# Fitting a helical minibinder to the RimM barrel

The surface this binder covers is a stretch of strands and loops on the PRC barrel domain of ribosome maturation factor RimM, from Bordetella avium. It mixes exposed hydrophobic side chains with charged ones.

The target sequence: EDEYYWIDLVGCAFYSSVSGSDVRVGVVEEVFDNPAHAILRVVCQDAEGKALLDAKGRAREMLVPFVSAHIQAVDIAARRIDSDWPLED

The starting binder, 77 residues long: PSKRERVIEKVRENGLPERVIRVAEEIDEVGLDALLDSIEILIEKVPPDELEDKMEIFIRTAEMVVERKKREQAANQ

Co-folded model of the target and the binder:
């Protein structure tokens, strides 16, 4: 059932391989969803797990569609999601 | 209506950034499905006073997805 699987994503560490190696981007803090679709709200973190800030001093976040074109793996037991989602620099 | 037309309709109905329309015109069909679904979810689930900021965050990375696919296609030729 979709709601069961969507909510299990909250708290997973989000990774991107867009740079050619796995980069830990941050943590899924929230899921916006309906019965068929979901968007992950990922709060971006530095290497020590401290929240990164945007230009206005707010927590930097990404909104990532939970779609197979970009989501490469989900491991709920390991609390990890792998993707190729693009990163800001 | 087509998926691109549905995106235009959502942009106009909700006062969303016009950049969303340009992304809809440039993105491939798989990405267009994801774009439309994401817009509909954000409109429904995000509080109205946060919608513009969240949409701007979303569309900026959607533009990067489009640009990356263009570079990858060029590099594979």

The binder's helix 3 lies across the target's F32, H37 and I39, while helix 4 runs from the target's E61 and L63 toward W85 and P86. All structures and outcomes here are computed predictions, untested by experiment. Each round mutates the current lead, the best design so far, and is compared with it.

## The helix 3 face

What does I41Y do to the starting binder? Predicted affinity falls sharply. The binder's isoleucine nestles among the target's F32, N34, H37, A38 and I39, and with tyrosine there the complex cannot be modelled reliably. The long, rigid ring is probably too large for this spot.

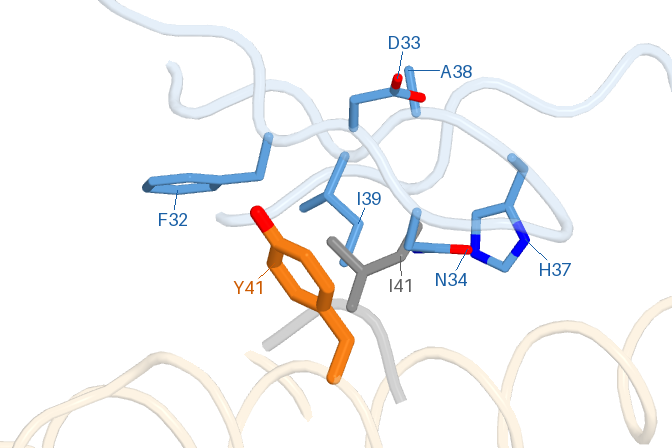
Binder mutation I41Y beside the target's F32, N34, H37 and I39, with the old side chain in gray, the new one in orange and target residues in blue. The close-ups each come from a single predicted structure, whose polar contacts are dashed; the text follows the consensus of the predictions, so the two can differ.

How does A34Y fare? It is predicted to boost binding, and this design becomes the current lead. The binder's alanine only grazes the target's V67, whereas tyrosine reaches P65, V67, H70 and W85 and hydrogen bonds to H70. The ring seems to cover surface that a methyl group leaves bare.

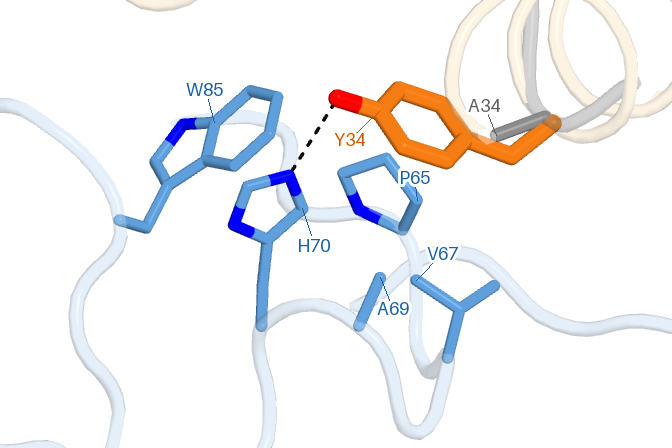
Binder mutation A34Y with the target's P65, V67, H70 and W85.

## Around the target's tryptophan, and the binder's outer surface

What comes of E9A+T61G? Predicted affinity rises, and both mutations are carried forward. Binder position 9, in helix 1, makes no lasting contact either way. In helix 4, threonine 61 rests against the target's W85 and hydrogen bonds to it, while glycine just skims W85 and P86. Removing the side chain may let the helix settle more comfortably, though neither mutation is tested alone.

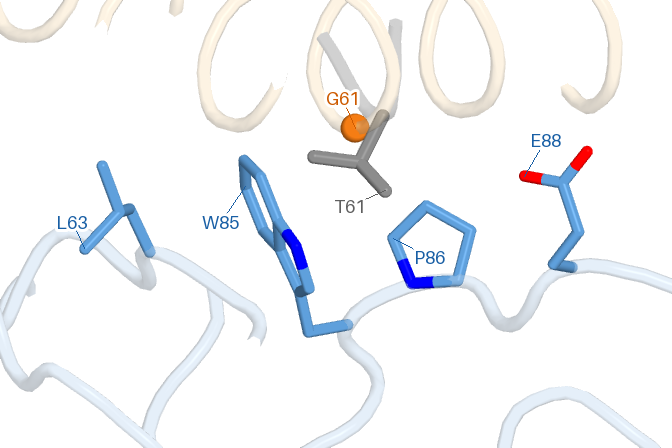
Binder mutation T61G near the target's L63, W85 and P86.

Does K45F+V65I make a difference? Predicted affinity is about level, so the lead stays. Phenylalanine at binder position 45 touches the target's D33 but gives up lysine's backbone hydrogen bond there and its contact with F32, which the binder's L42 picks up. Isoleucine 65 meets the target's H70, W85 and P86 just as valine does, as suits so similar a side chain.

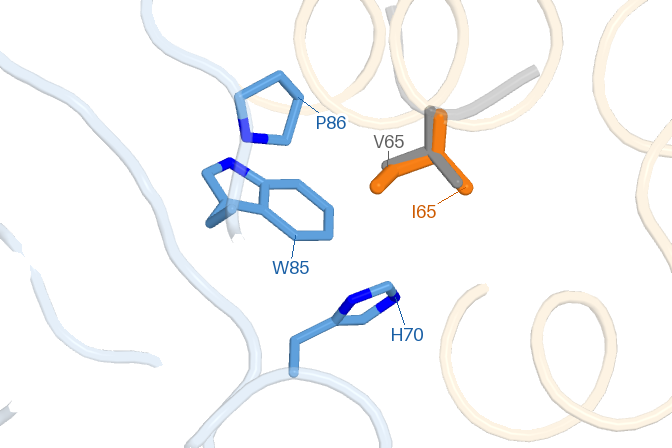
Binder mutation V65I against the target's H70, W85 and P86.

What about D53G+G61S? This pair is predicted to be severely damaging. Glycine 53 loses the salt bridge to the target's R58 and may loosen helix 4. Serine 61 hydrogen bonds to the target's H70, but the binder shifts and its Y34 parts from H70 and W85. The new bond apparently comes at the expense of the wider fit.

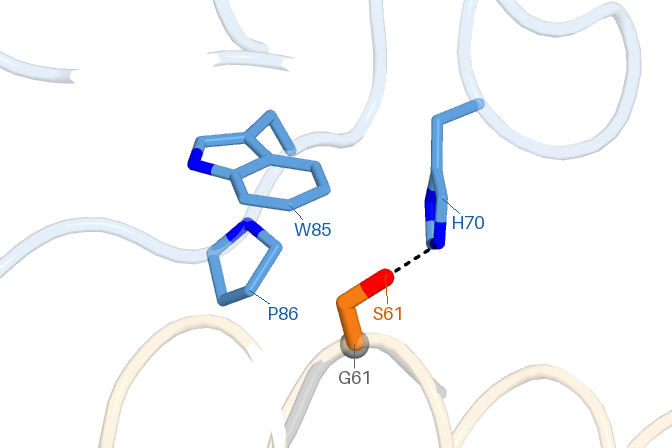
Binder mutation G61S with the target's H70, W85 and P86, the old binder overlaid on the new pose.

Does I27A matter? It is predicted to be tolerated, without displacing the lead. This binder loop position has no persistent contact with the target as either residue, which fits the lack of change.

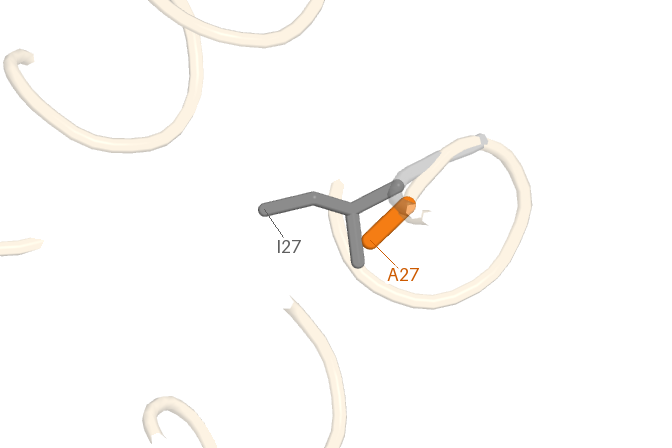
Binder mutation I27A, with no target residue close enough to draw.

How does the binder respond to D53S+R68F? Predicted affinity holds about steady, and neither mutation is kept. Serine 53 drops the salt bridge to the target's R58. Phenylalanine 68 drops the one to the target's D84, keeping contact with V18 and adding P86. These peripheral charge pairs look dispensable, although the ring may be compensating for them.

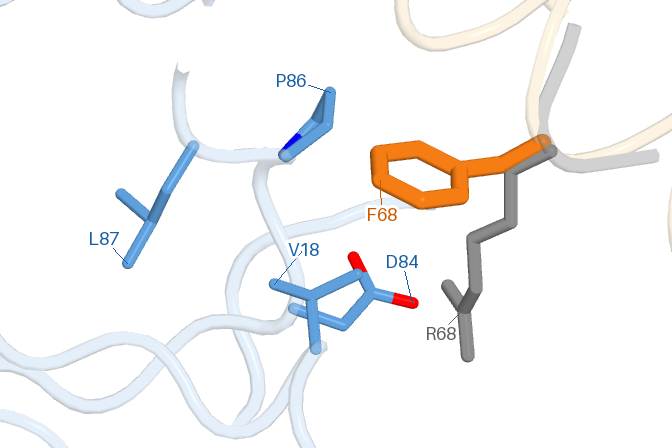
Binder mutation R68F near the target's V18, D84 and P86.

What does G61N do by itself? It is predicted to diminish binding. Where glycine hardly meets the target, asparagine leans on W85 and hydrogen bonds to the backbone of L63. This single change suggests that crowding, or partly burying a polar group, costs more here than the bond repays.

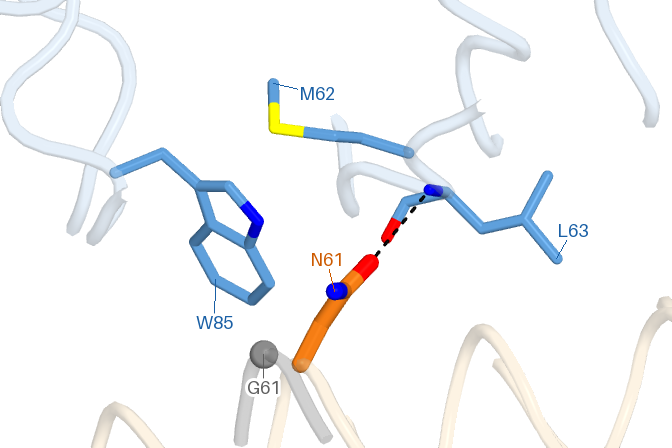
Binder mutation G61N beside the target's M62, L63 and W85.

And E26Q+G61N? This variant is also predicted to bind more weakly than the lead. Binder position 26, in helix 2, stays off the interface. Asparagine 61 makes the same contacts as before, and this time the binder's Y34 loses the target's P65 and H70. Given the previous round, asparagine is the likely cause.

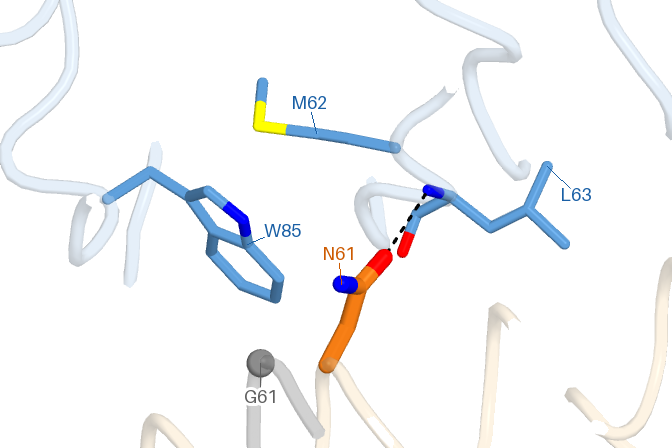
Binder mutation G61N, made alongside E26Q, with the target's M62, L63 and W85.

## The central strands and their surroundings

What happens with V46A+K54R? Predicted affinity falls steeply. Alanine in the binder's loop no longer reaches the target's F32, which valine covers. In helix 4, lysine 54 lies along the target's L63 and forms a salt bridge with E61; arginine loses these contacts and sits close to the target's R41, another positive charge. Lost packing and repulsion could both contribute.

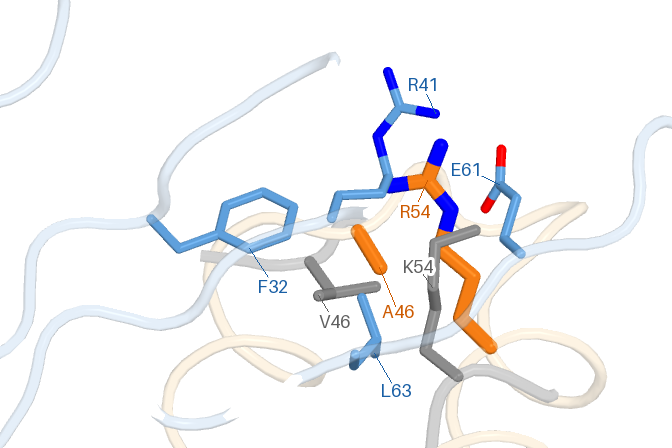
Binder mutations K54R and V46A with the target's F32, R41, E61 and L63.

Where does Y34H leave the design? Predicted binding is essentially unchanged, and tyrosine stays. Histidine keeps contact with the target's V67 but lets go of P65, H70 and W85. The hydrogen bond to H70 therefore seems optional, and a ring that reaches V67 may be enough.

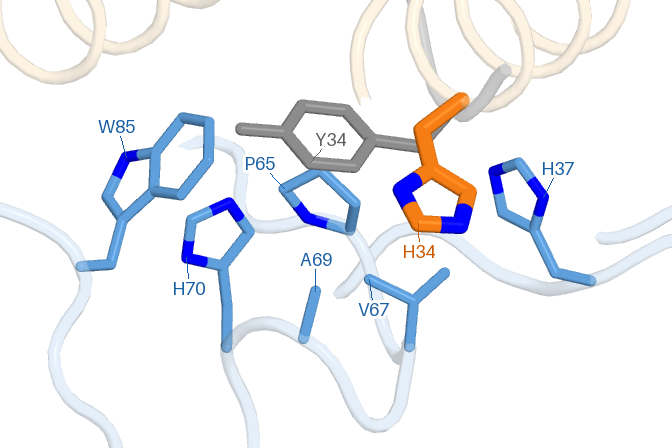
Binder mutation Y34H with the target's P65, V67, H70 and W85.

What is the effect of K54F+R60Y? The pair is predicted to diminish binding. Phenylalanine 54 touches the target's F32 and L63 but cannot pair with E61, and the binder's I57 loses E61 too. Tyrosine 60 lies against the target's E88 without arginine's salt bridge. Rings appear to be poor substitutes for positive charges at one or both of these acidic spots.

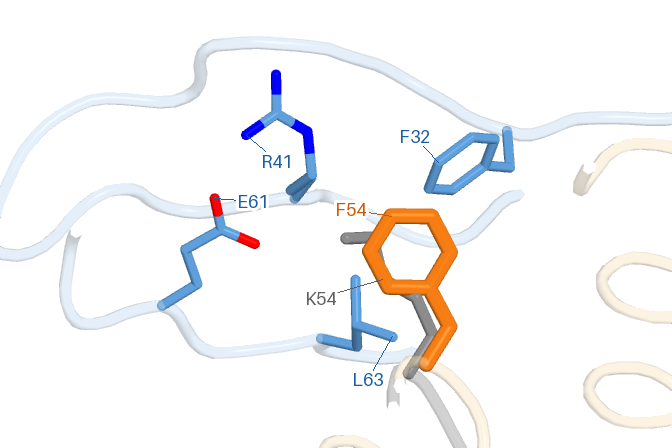
Binder mutation K54F among the target's F32, R41, E61 and L63.

How does R4K+E25R compare? It is predicted to be advantageous, and both mutations join the current lead. Neither position, in binder helices 1 and 2, holds a contact with the target before or after, so the contacts do not explain the gain. A more positive binder might suit this acidic target, but that is conjecture.

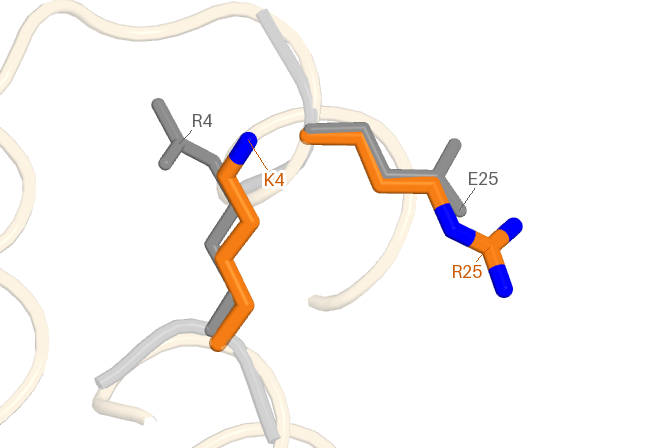
Binder mutations R4K and E25R, with no target residue near enough to show.

## The patch between the target's H70 and W85

What follows from V30P+G61V? The combination is predicted to be highly damaging, and no dependable bound arrangement emerges. In the lead, the binder's V30 brushes the target's A69 and G61 brushes W85 and P86. Proline could disturb helix 3, and branched valine could crowd the tryptophan; this round cannot separate the two.

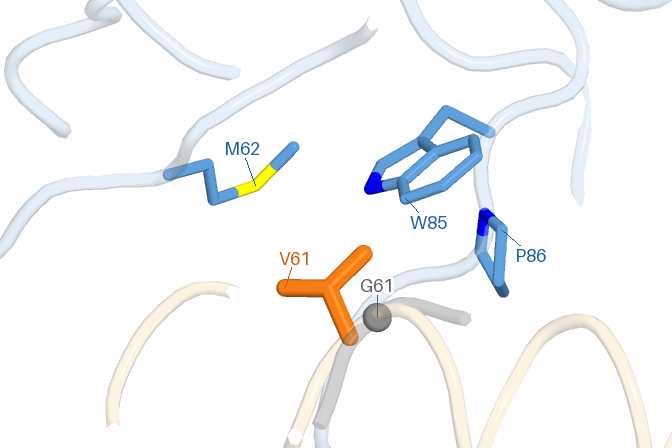
Binder mutation G61V near the target's M62, W85 and P86, the variant overlaid on the earlier design's pose.

What does A62F+V65Q bring? Predicted affinity falls. Phenylalanine 62 reaches the target's P65 and W85, much more than alanine's light touch on W85. Glutamine 65 trades valine's packing against the target's H70 for a hydrogen bond, while the binder's R68 loses D84 and its K54 lifts from E61. Extra bulk, or a polar group on a largely nonpolar patch, may unseat helix 4.

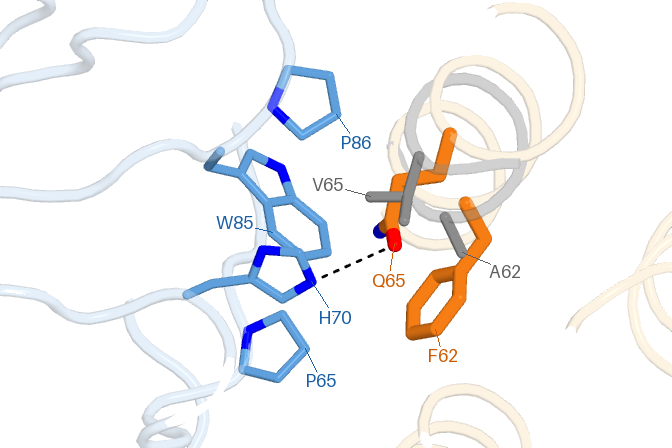
Binder mutations V65Q and A62F with the target's P65, H70, W85 and P86.

How about G61E+A62R? The variant is predicted to bind far more weakly. Glutamate 61 pushes in among the target's M62, L63 and W85, hydrogen bonding to the L63 backbone, while arginine 62, like alanine, makes only glancing contact. The binder's Y34 loses the target's P65 and H70. Placing a charge in this cramped, hydrophobic spot is a plausible cause.

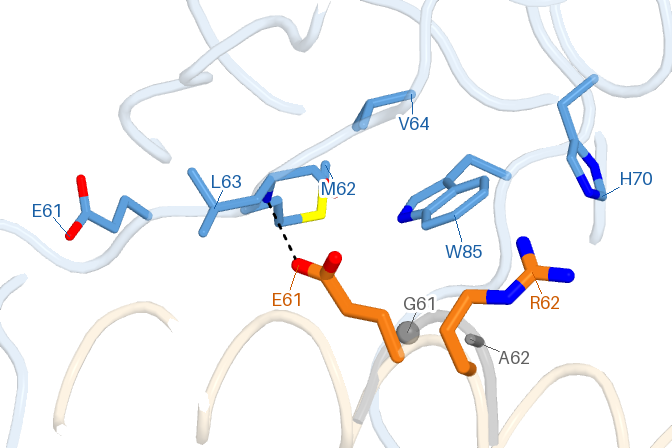
Binder mutations G61E and A62R near the target's M62, L63, H70 and W85.

## Beside the target's I39 and H37

What does S38F+I57Y do? It is predicted to diminish binding greatly. Serine 38 touches only the target's I39, and phenylalanine extends to L63, P65 and W85. Yet tyrosine 57 keeps only the target's E61, losing isoleucine's hold on M62 and L63, and the binder's D37 and K54 also lose packing. The two rings may wedge the helices away from the strands.

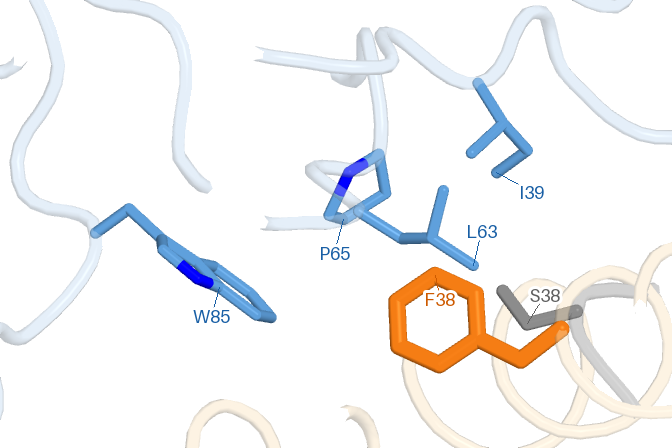
Binder mutation S38F with the target's I39, L63, P65 and W85, the old binder overlaid on the new pose.

Does D37R change anything? The charge reversal is predicted to be tolerated, with no gain, and is not kept. Arginine still lies against the target's H37 but lacks aspartate's hydrogen bond, and the binder's K45 slips off the target's F32. This position seems fairly indifferent to charge.

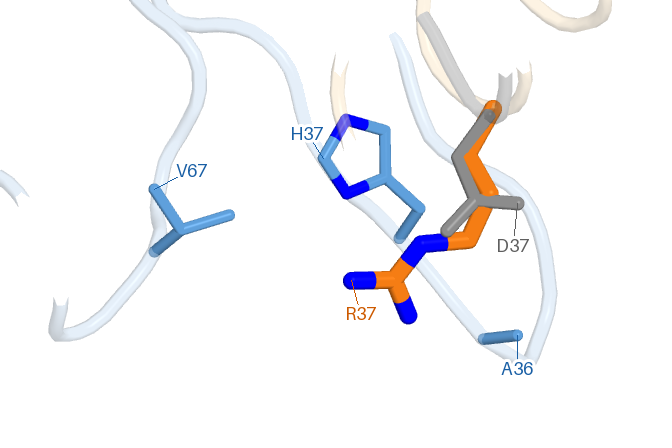
Binder mutation D37R beside the target's A36, H37 and V67.

## What this surface asks of a binder

The best design overall carries R4K+E9A+E25R+A34Y+T61G. It has a confidently modelled interface and is predicted to bind much more tightly than the starting binder.

Its sequence: PSKKERVIAKVRENGLPERVIRVAREIDEVGLDYLLDSIEILIEKVPPDELEDKMEIFIRGAEMVVERKKREQAANQ

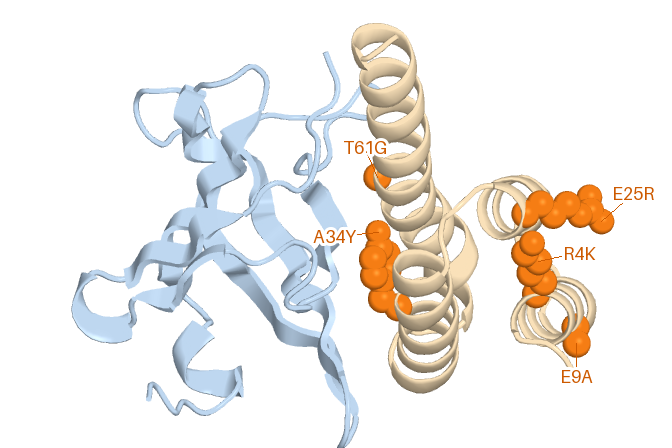
The whole final complex, with the target in pale blue, the binder in pale orange and the side chains that differ from the start as orange spheres.

The predictions favor compact hydrophobic side chains over the target's strands. The clearest case is the binder's I41, between the target's F32, H37 and I39. Paired mutations also argue for keeping the binder's V46 on F32 and I57 on M62 and L63, with K54 pairing with the target's E61. The binder's L42, F58 and M64 add hydrophobic contacts but are never varied.

Around the target's V67, H70 and W85, the predictions favor a ring at binder position 34, either tyrosine or histidine, valine or isoleucine at 65, and glycine at 61. Every variant that puts a side chain back at 61 has lower predicted affinity, although only asparagine is tested alone. Binder positions 37, 45, 53 and 68 look more forgiving.

The predictions count against large rings in the snug center, a positive charge aimed at the target's R41, and polar or charged side chains squeezed in beside its W85. On this surface, an extra contact appears worthwhile only if both helices stay seated.